A tyrosine on a loop marked one end of the site on this target, a RING-type domain-containing protein from Stomoxys calcitrans. From there the surface ran along a helical stretch of mixed aromatic, methionine and polar side chains. The binder was a 64-residue minibinder with two helices. Every structure and every change in binding described here was computed from predicted interfaces, and none was measured.

Target: MNPTEPYVHWIHCNKCYKLYIKKEASFYLLACKHVICSLCAIELPQSINGPRAYKCPVCSQTTRACVIGNTMPKNIKDLFHPQPYLDGLDNYKIMSFQQEQRKKFFEHMYKLETRRTNLLQGIELAKQKTRQLFQNFEETKAERRQLQYVCQGLRLNKDSCASSTSSGYSSAANDRNLNEL

Starting binder: DDEELKKEYRKLMKKLRKVIKKFEKKVEALKGNKKNKKKRKQYKKLIKFFKERIKEIKMLMKLL

The binder's first helix lay against the target's loops, including that tyrosine, Y85, while its second followed the helical stretch from N91 to E113. Each variant was compared with its parent, the best design up to that point. Named residues are the target's unless marked as the binder's, and all substitutions are in the binder.

The first substitution was E to A at position 8, in the first helix, where the glutamate only grazed P6. The calculation favored it, and it became the parent. The alanine rested against T4 and the binder's L5 reached Y7, although the binder's E56 lost its packing on R102. A smaller, uncharged side chain may have let this end of the helix settle against the target's N-terminal loop.

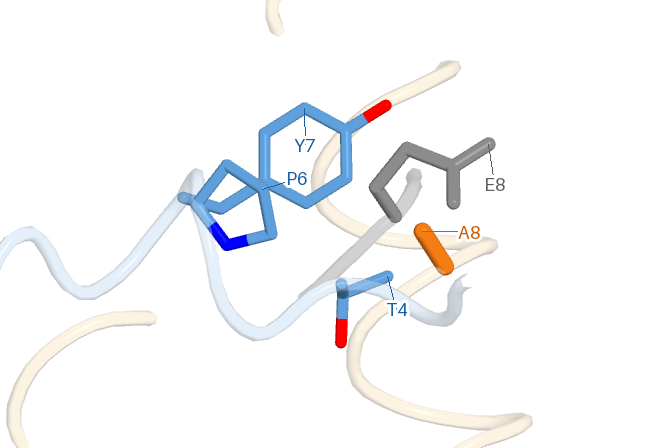
E to A at position 8 near T4, P6 and Y7, with the old side chain gray, the new one orange and target residues blue. The close-ups each come from a single predicted structure, whose polar contacts are dashed; some don't hold up in repeat predictions, and the text doesn't count them.

V to Q at position 19 changed a first-helix residue that lay against Y85. This variant scored below the parent. Glutamine still reached the tyrosine, but the binder's K15 left it and the binder's L5 left Y7, so the cost may have come from these neighbors.

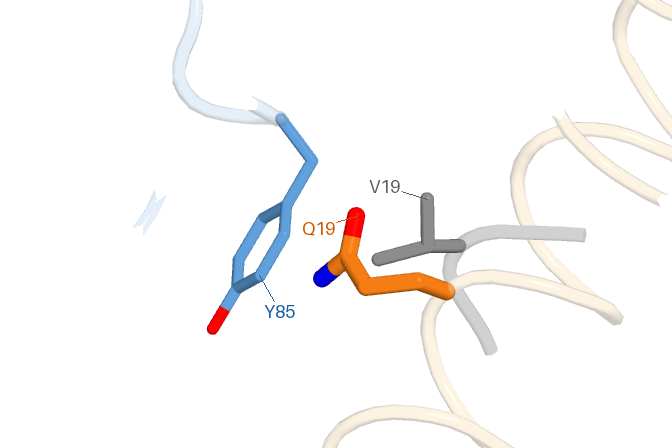
V to Q at position 19, beside Y85.

In the second helix, R to Q at position 53 replaced an arginine that packed on M95 and R102 and hydrogen-bonded to Q98, despite the like charge of R102 nearby. It was strongly disfavored, and no reliable complex was predicted. The arginine's reach and hydrogen bonding probably outweighed any repulsion.

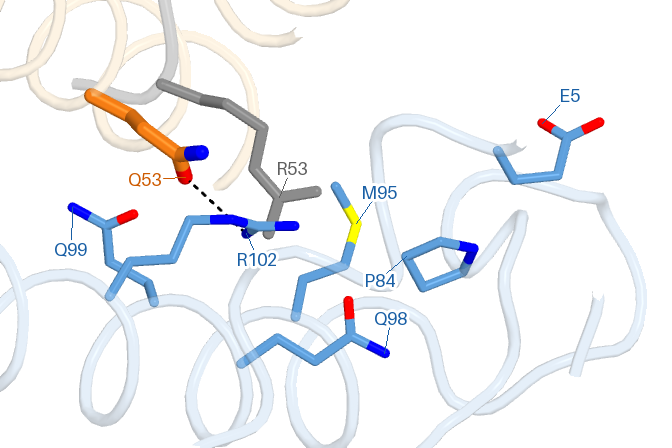
R to Q at position 53, with M95, Q98, Q99 and R102.

One variant combined K to W at position 15, L to F at position 16 and Q to Y at position 42. The first two residues had touched Y85, and the third Y92. It scored far below the parent and could not be placed with confidence. Three larger rings may have crowded the interface, but their effects could not be separated.

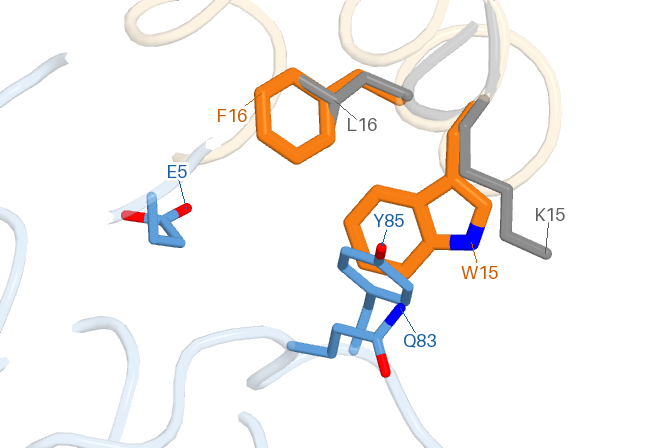
K to W at position 15 and L to F at position 16, laid onto the parent's pose near Q83 and Y85.

Next came V to G at position 19, F to Y at position 49 and R to Q at position 53. The valine had met Y85, the phenylalanine Y92, M95, S96 and Q99, and the arginine M95, Q98 and R102. The calculation heavily disfavored the set. Glycine made no lasting contact, tyrosine kept all but Y92, and glutamine retained only R102. Since the change at position 53 had been very costly alone, this said little about the other two.

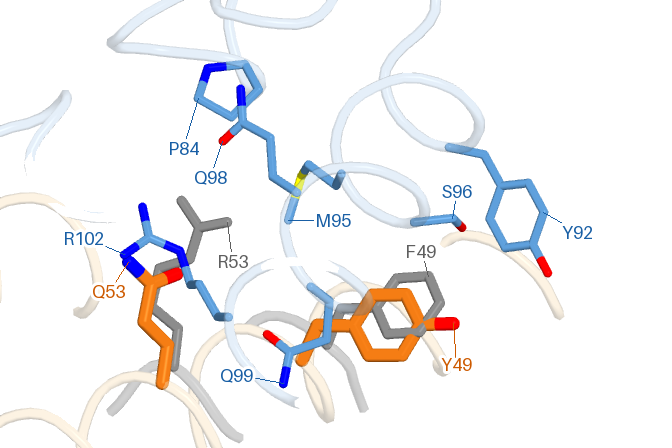
F to Y at position 49 and R to Q at position 53, near Y92, M95, Q99 and R102.

L to M at position 5 altered the binder's contact with Y7, near the start of the first helix. The result scored below the parent. Methionine lay against H9 instead, suggesting that the branched leucine better suited the tyrosine ring, though contacts gained elsewhere left that explanation uncertain.

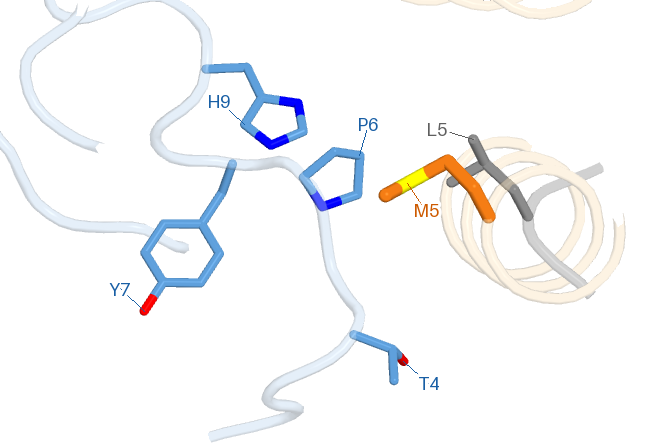
L to M at position 5, near Y7 and H9.

E to K at position 56 reversed the charge of a second-helix residue that formed a salt bridge with R102 and packed on F106. This was strongly disfavored, leaving no dependable pose. Lysine presumably turned an attraction into a repulsion, in a patch that already held both R102 and the binder's R53.

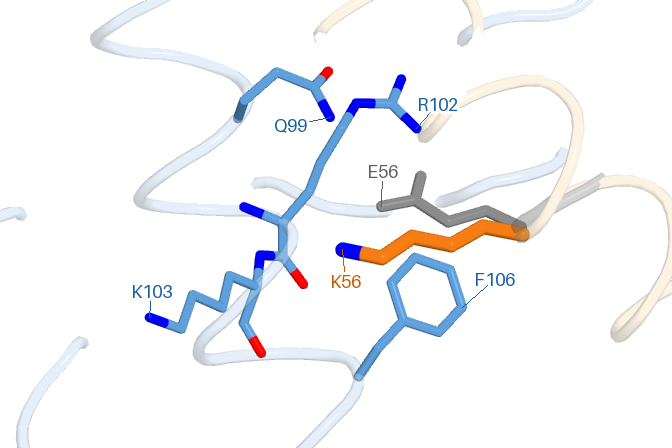
E to K at position 56, laid onto the parent's pose near R102, K103 and F106.

K to V at position 45 shortened a second-helix side chain lying on Y92. The variant scored above the parent and replaced it. Valine kept that contact, and the binder's E56 regained its packing on R102. A compact hydrophobic group may cover the ring at less cost than a flexible, charged lysine.

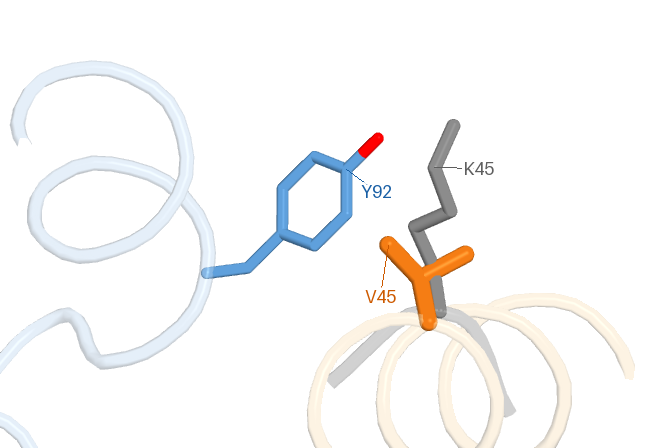
K to V at position 45, against Y92.

K to A at position 15, Q to L at position 42 and L to K at position 63 were then made together. The old residues had touched Y85, Y92 and, lightly, E113. The variant scored far below the parent, with no trustworthy placement on the target. With changes scattered across the interface and no contacts to inspect, the cause remained unclear.

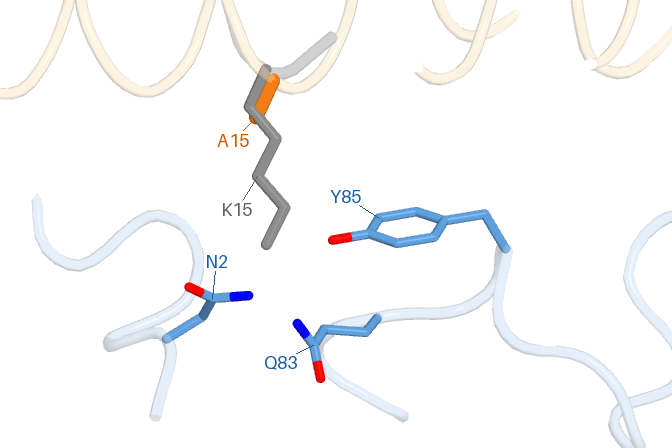
K to A at position 15, laid onto the parent's pose near Q83 and Y85.

F to W at position 23 enlarged a first-helix ring that only brushed Y85 and N91. The calculation strongly disfavored it. Tryptophan packed on Y85 and M95, but the binder's R53 lost M95 and its hydrogen bond to Q98. The larger ring seemed to gain its contacts at the expense of the second helix.

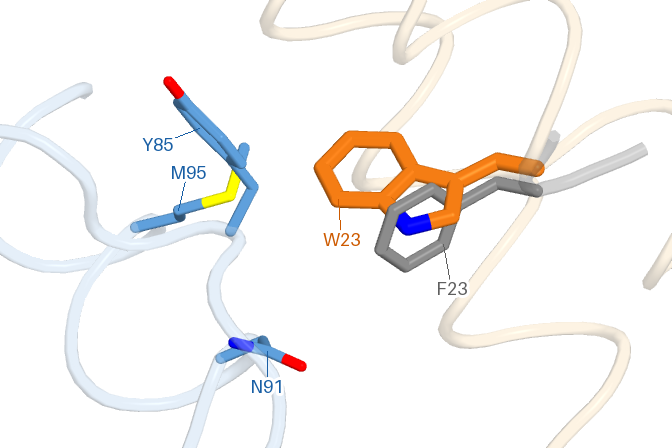
F to W at position 23, among Y85, N91 and M95.

R to H at position 53 returned to the arginine, which in this parent hydrogen-bonded to Q98 and Q99 and packed on M95, Q99 and R102. The variant scored below the parent. Histidine packed on and hydrogen-bonded to R102 alone, and the salt bridge from the binder's E56 disappeared. Like glutamine, it was probably too short to span the arginine's partners.

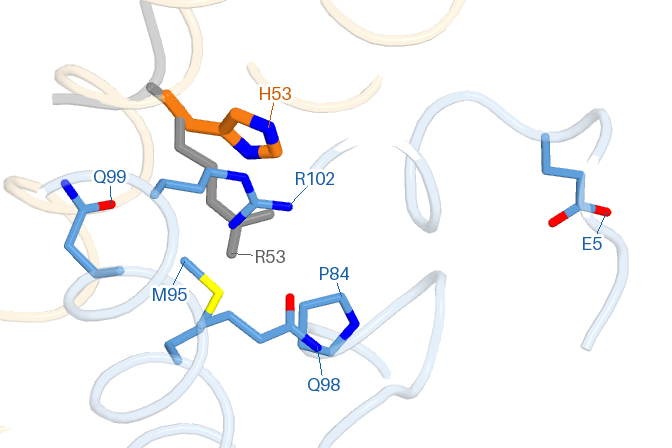
R to H at position 53, with M95, Q98, Q99 and R102.

E to K at position 56 was tried again, now with valine at position 45 and the glutamate packing on R102 and F106 as well as forming its salt bridge. It was disfavored, less severely than before. Lysine kept only F106, and the binder's R53 let go of M95, Q98 and Q99. The charge reversal apparently disturbed the neighboring hydrogen bonds too.

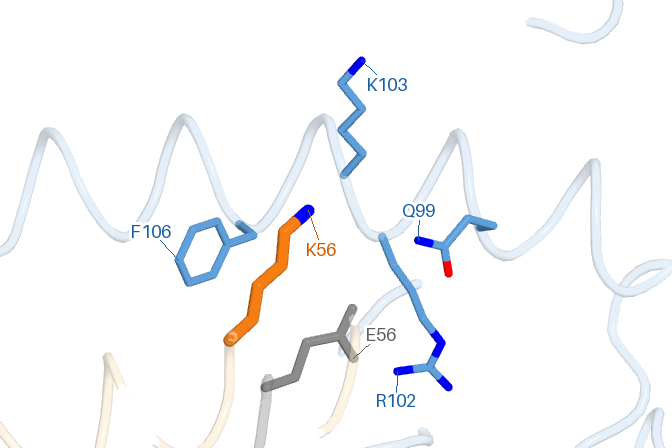
E to K at position 56, near Q99, R102 and F106.

Another variant joined K to Q at position 15, K to R at position 22 and M to F at position 59. The binder's K15 had packed on Y85, its K22 had skimmed D87, and its M59 had barely reached F106 and Y110. The calculation favored the combination, and all three were carried forward. Glutamine only grazed P6, arginine hydrogen-bonded to the backbone of Y85, and phenylalanine nestled among F106, M109, Y110 and E113. Filling that largely hydrophobic patch and securing the loop were both plausible gains, but no substitution was tested alone.

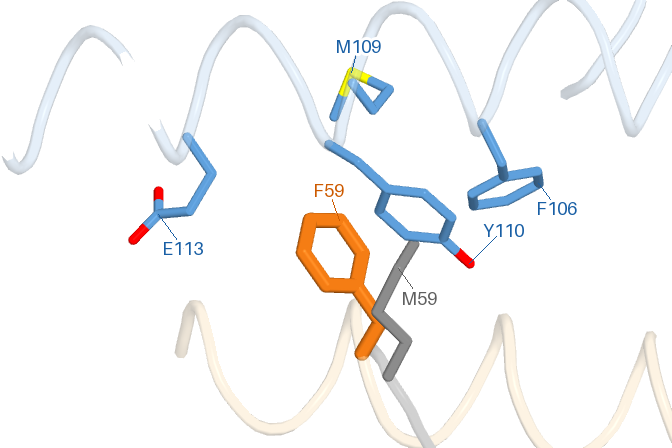
M to F at position 59, among F106, M109, Y110 and E113.

F to L at position 49, E to R at position 56 and L to Q at position 63 all lay along the second helix. The phenylalanine had covered M95, S96 and Q99, the glutamate R102 and F106, and the leucine E113. This variant scored far below the parent, and the binder shifted. The new leucine kept only Q99, arginine lay on K103 and F106, and glutamine found no stable partner. Lost packing and the lost salt bridge could both have contributed.

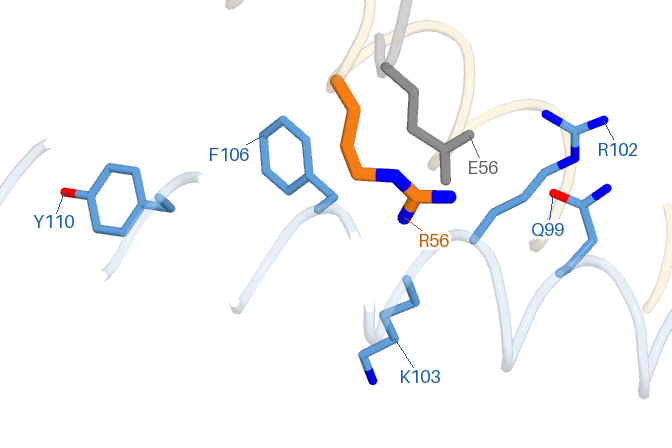
E to R at position 56, near R102, K103 and F106.

V to Q at position 19, against Y85, was repeated on the newer parent. This time the two scored about level, and the valine stayed. Glutamine again packed on Y85, while the binder's R22 gained a salt bridge with D87 and its E56 lost the one with R102. Those changes may have offset each other, and the earlier penalty appeared to depend on the surrounding residues.

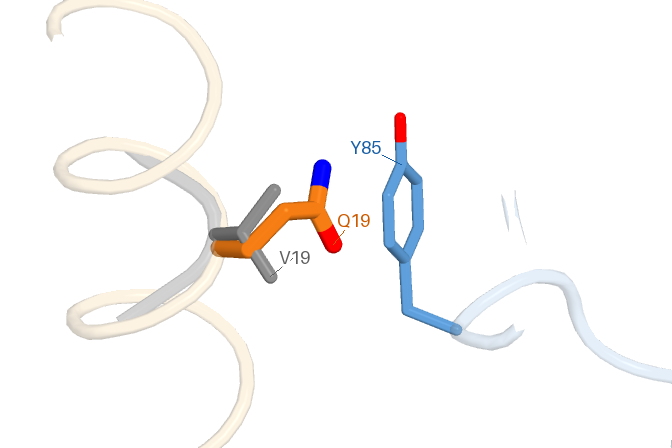
V to Q at position 19 in the newer parent, beside Y85.

F to L at position 49, made alone, removed the ring lying across M95, S96 and Q99. It was heavily disfavored. Leucine touched only Q99, the pose moved, and the binder's F23 and L46 lost Y85 and N91 respectively. The broad, flat ring probably helped seat the whole binder, and its loss could have been enough to explain the earlier triple variant at positions 49, 56 and 63.

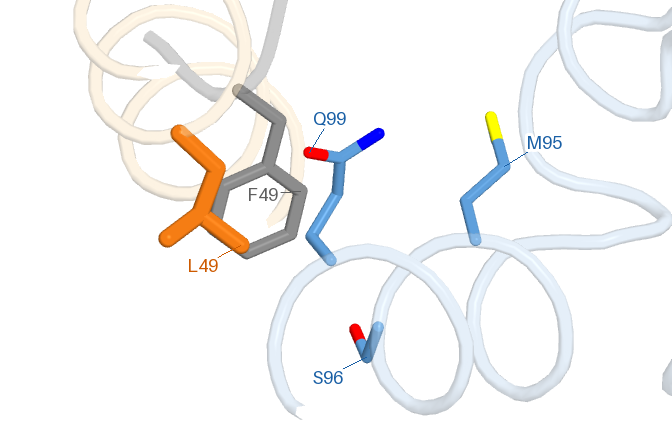
F to L at position 49, facing M95, S96 and Q99.

F to N at position 23 put a small polar group in place of a ring that now packed on Y85. The variant scored below the parent. Asparagine made no persistent contact, and the binder's K26 lost its salt bridge with D87 while its L46 left N91. Taken with the tryptophan result, this suggested a space sized for phenylalanine.

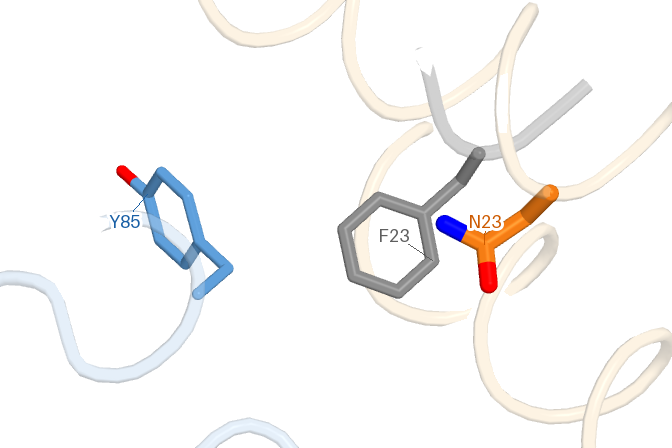
F to N at position 23, beside Y85.

The best design overall was therefore the parent carrying A8, Q15, R22, V45 and F59. It scored far above the starting binder, and its interface was predicted with confidence.

Final binder: DDEELKKAYRKLMKQLRKVIKRFEKKVEALKGNKKNKKKRKQYKVLIKFFKERIKEIKFLMKLL

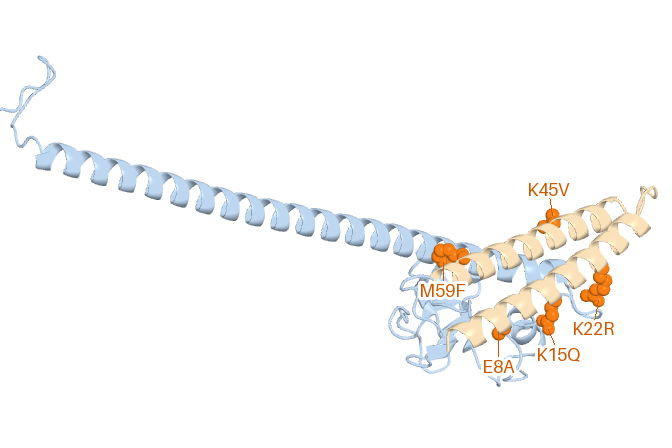
The final complex, with the target pale blue, the binder pale orange and side chains that differ from the start as orange spheres.

For this target, the predictions favored a second helix with an aromatic ring at position 49 over M95, S96 and Q99, a long arginine at 53 reaching Q98, and a glutamate at 56 paired with R102. Around that center they favored compact hydrophobic cover for Y92 at position 45 and, as part of a combined change, phenylalanine at 59 beside F106 and Y110. On the first helix they favored phenylalanine at 23 against Y85, leucine at 5 and a small residue at 8. The best model also had valine at 19 on Y85, and arginine at 22 and lysine at 26 holding the Y85 backbone and D87. The changes to avoid, by the same calculation, were a positive charge at 56, a shorter side chain at 53, leucine in place of the ring at 49, and either a bulkier ring or a small polar group at 23.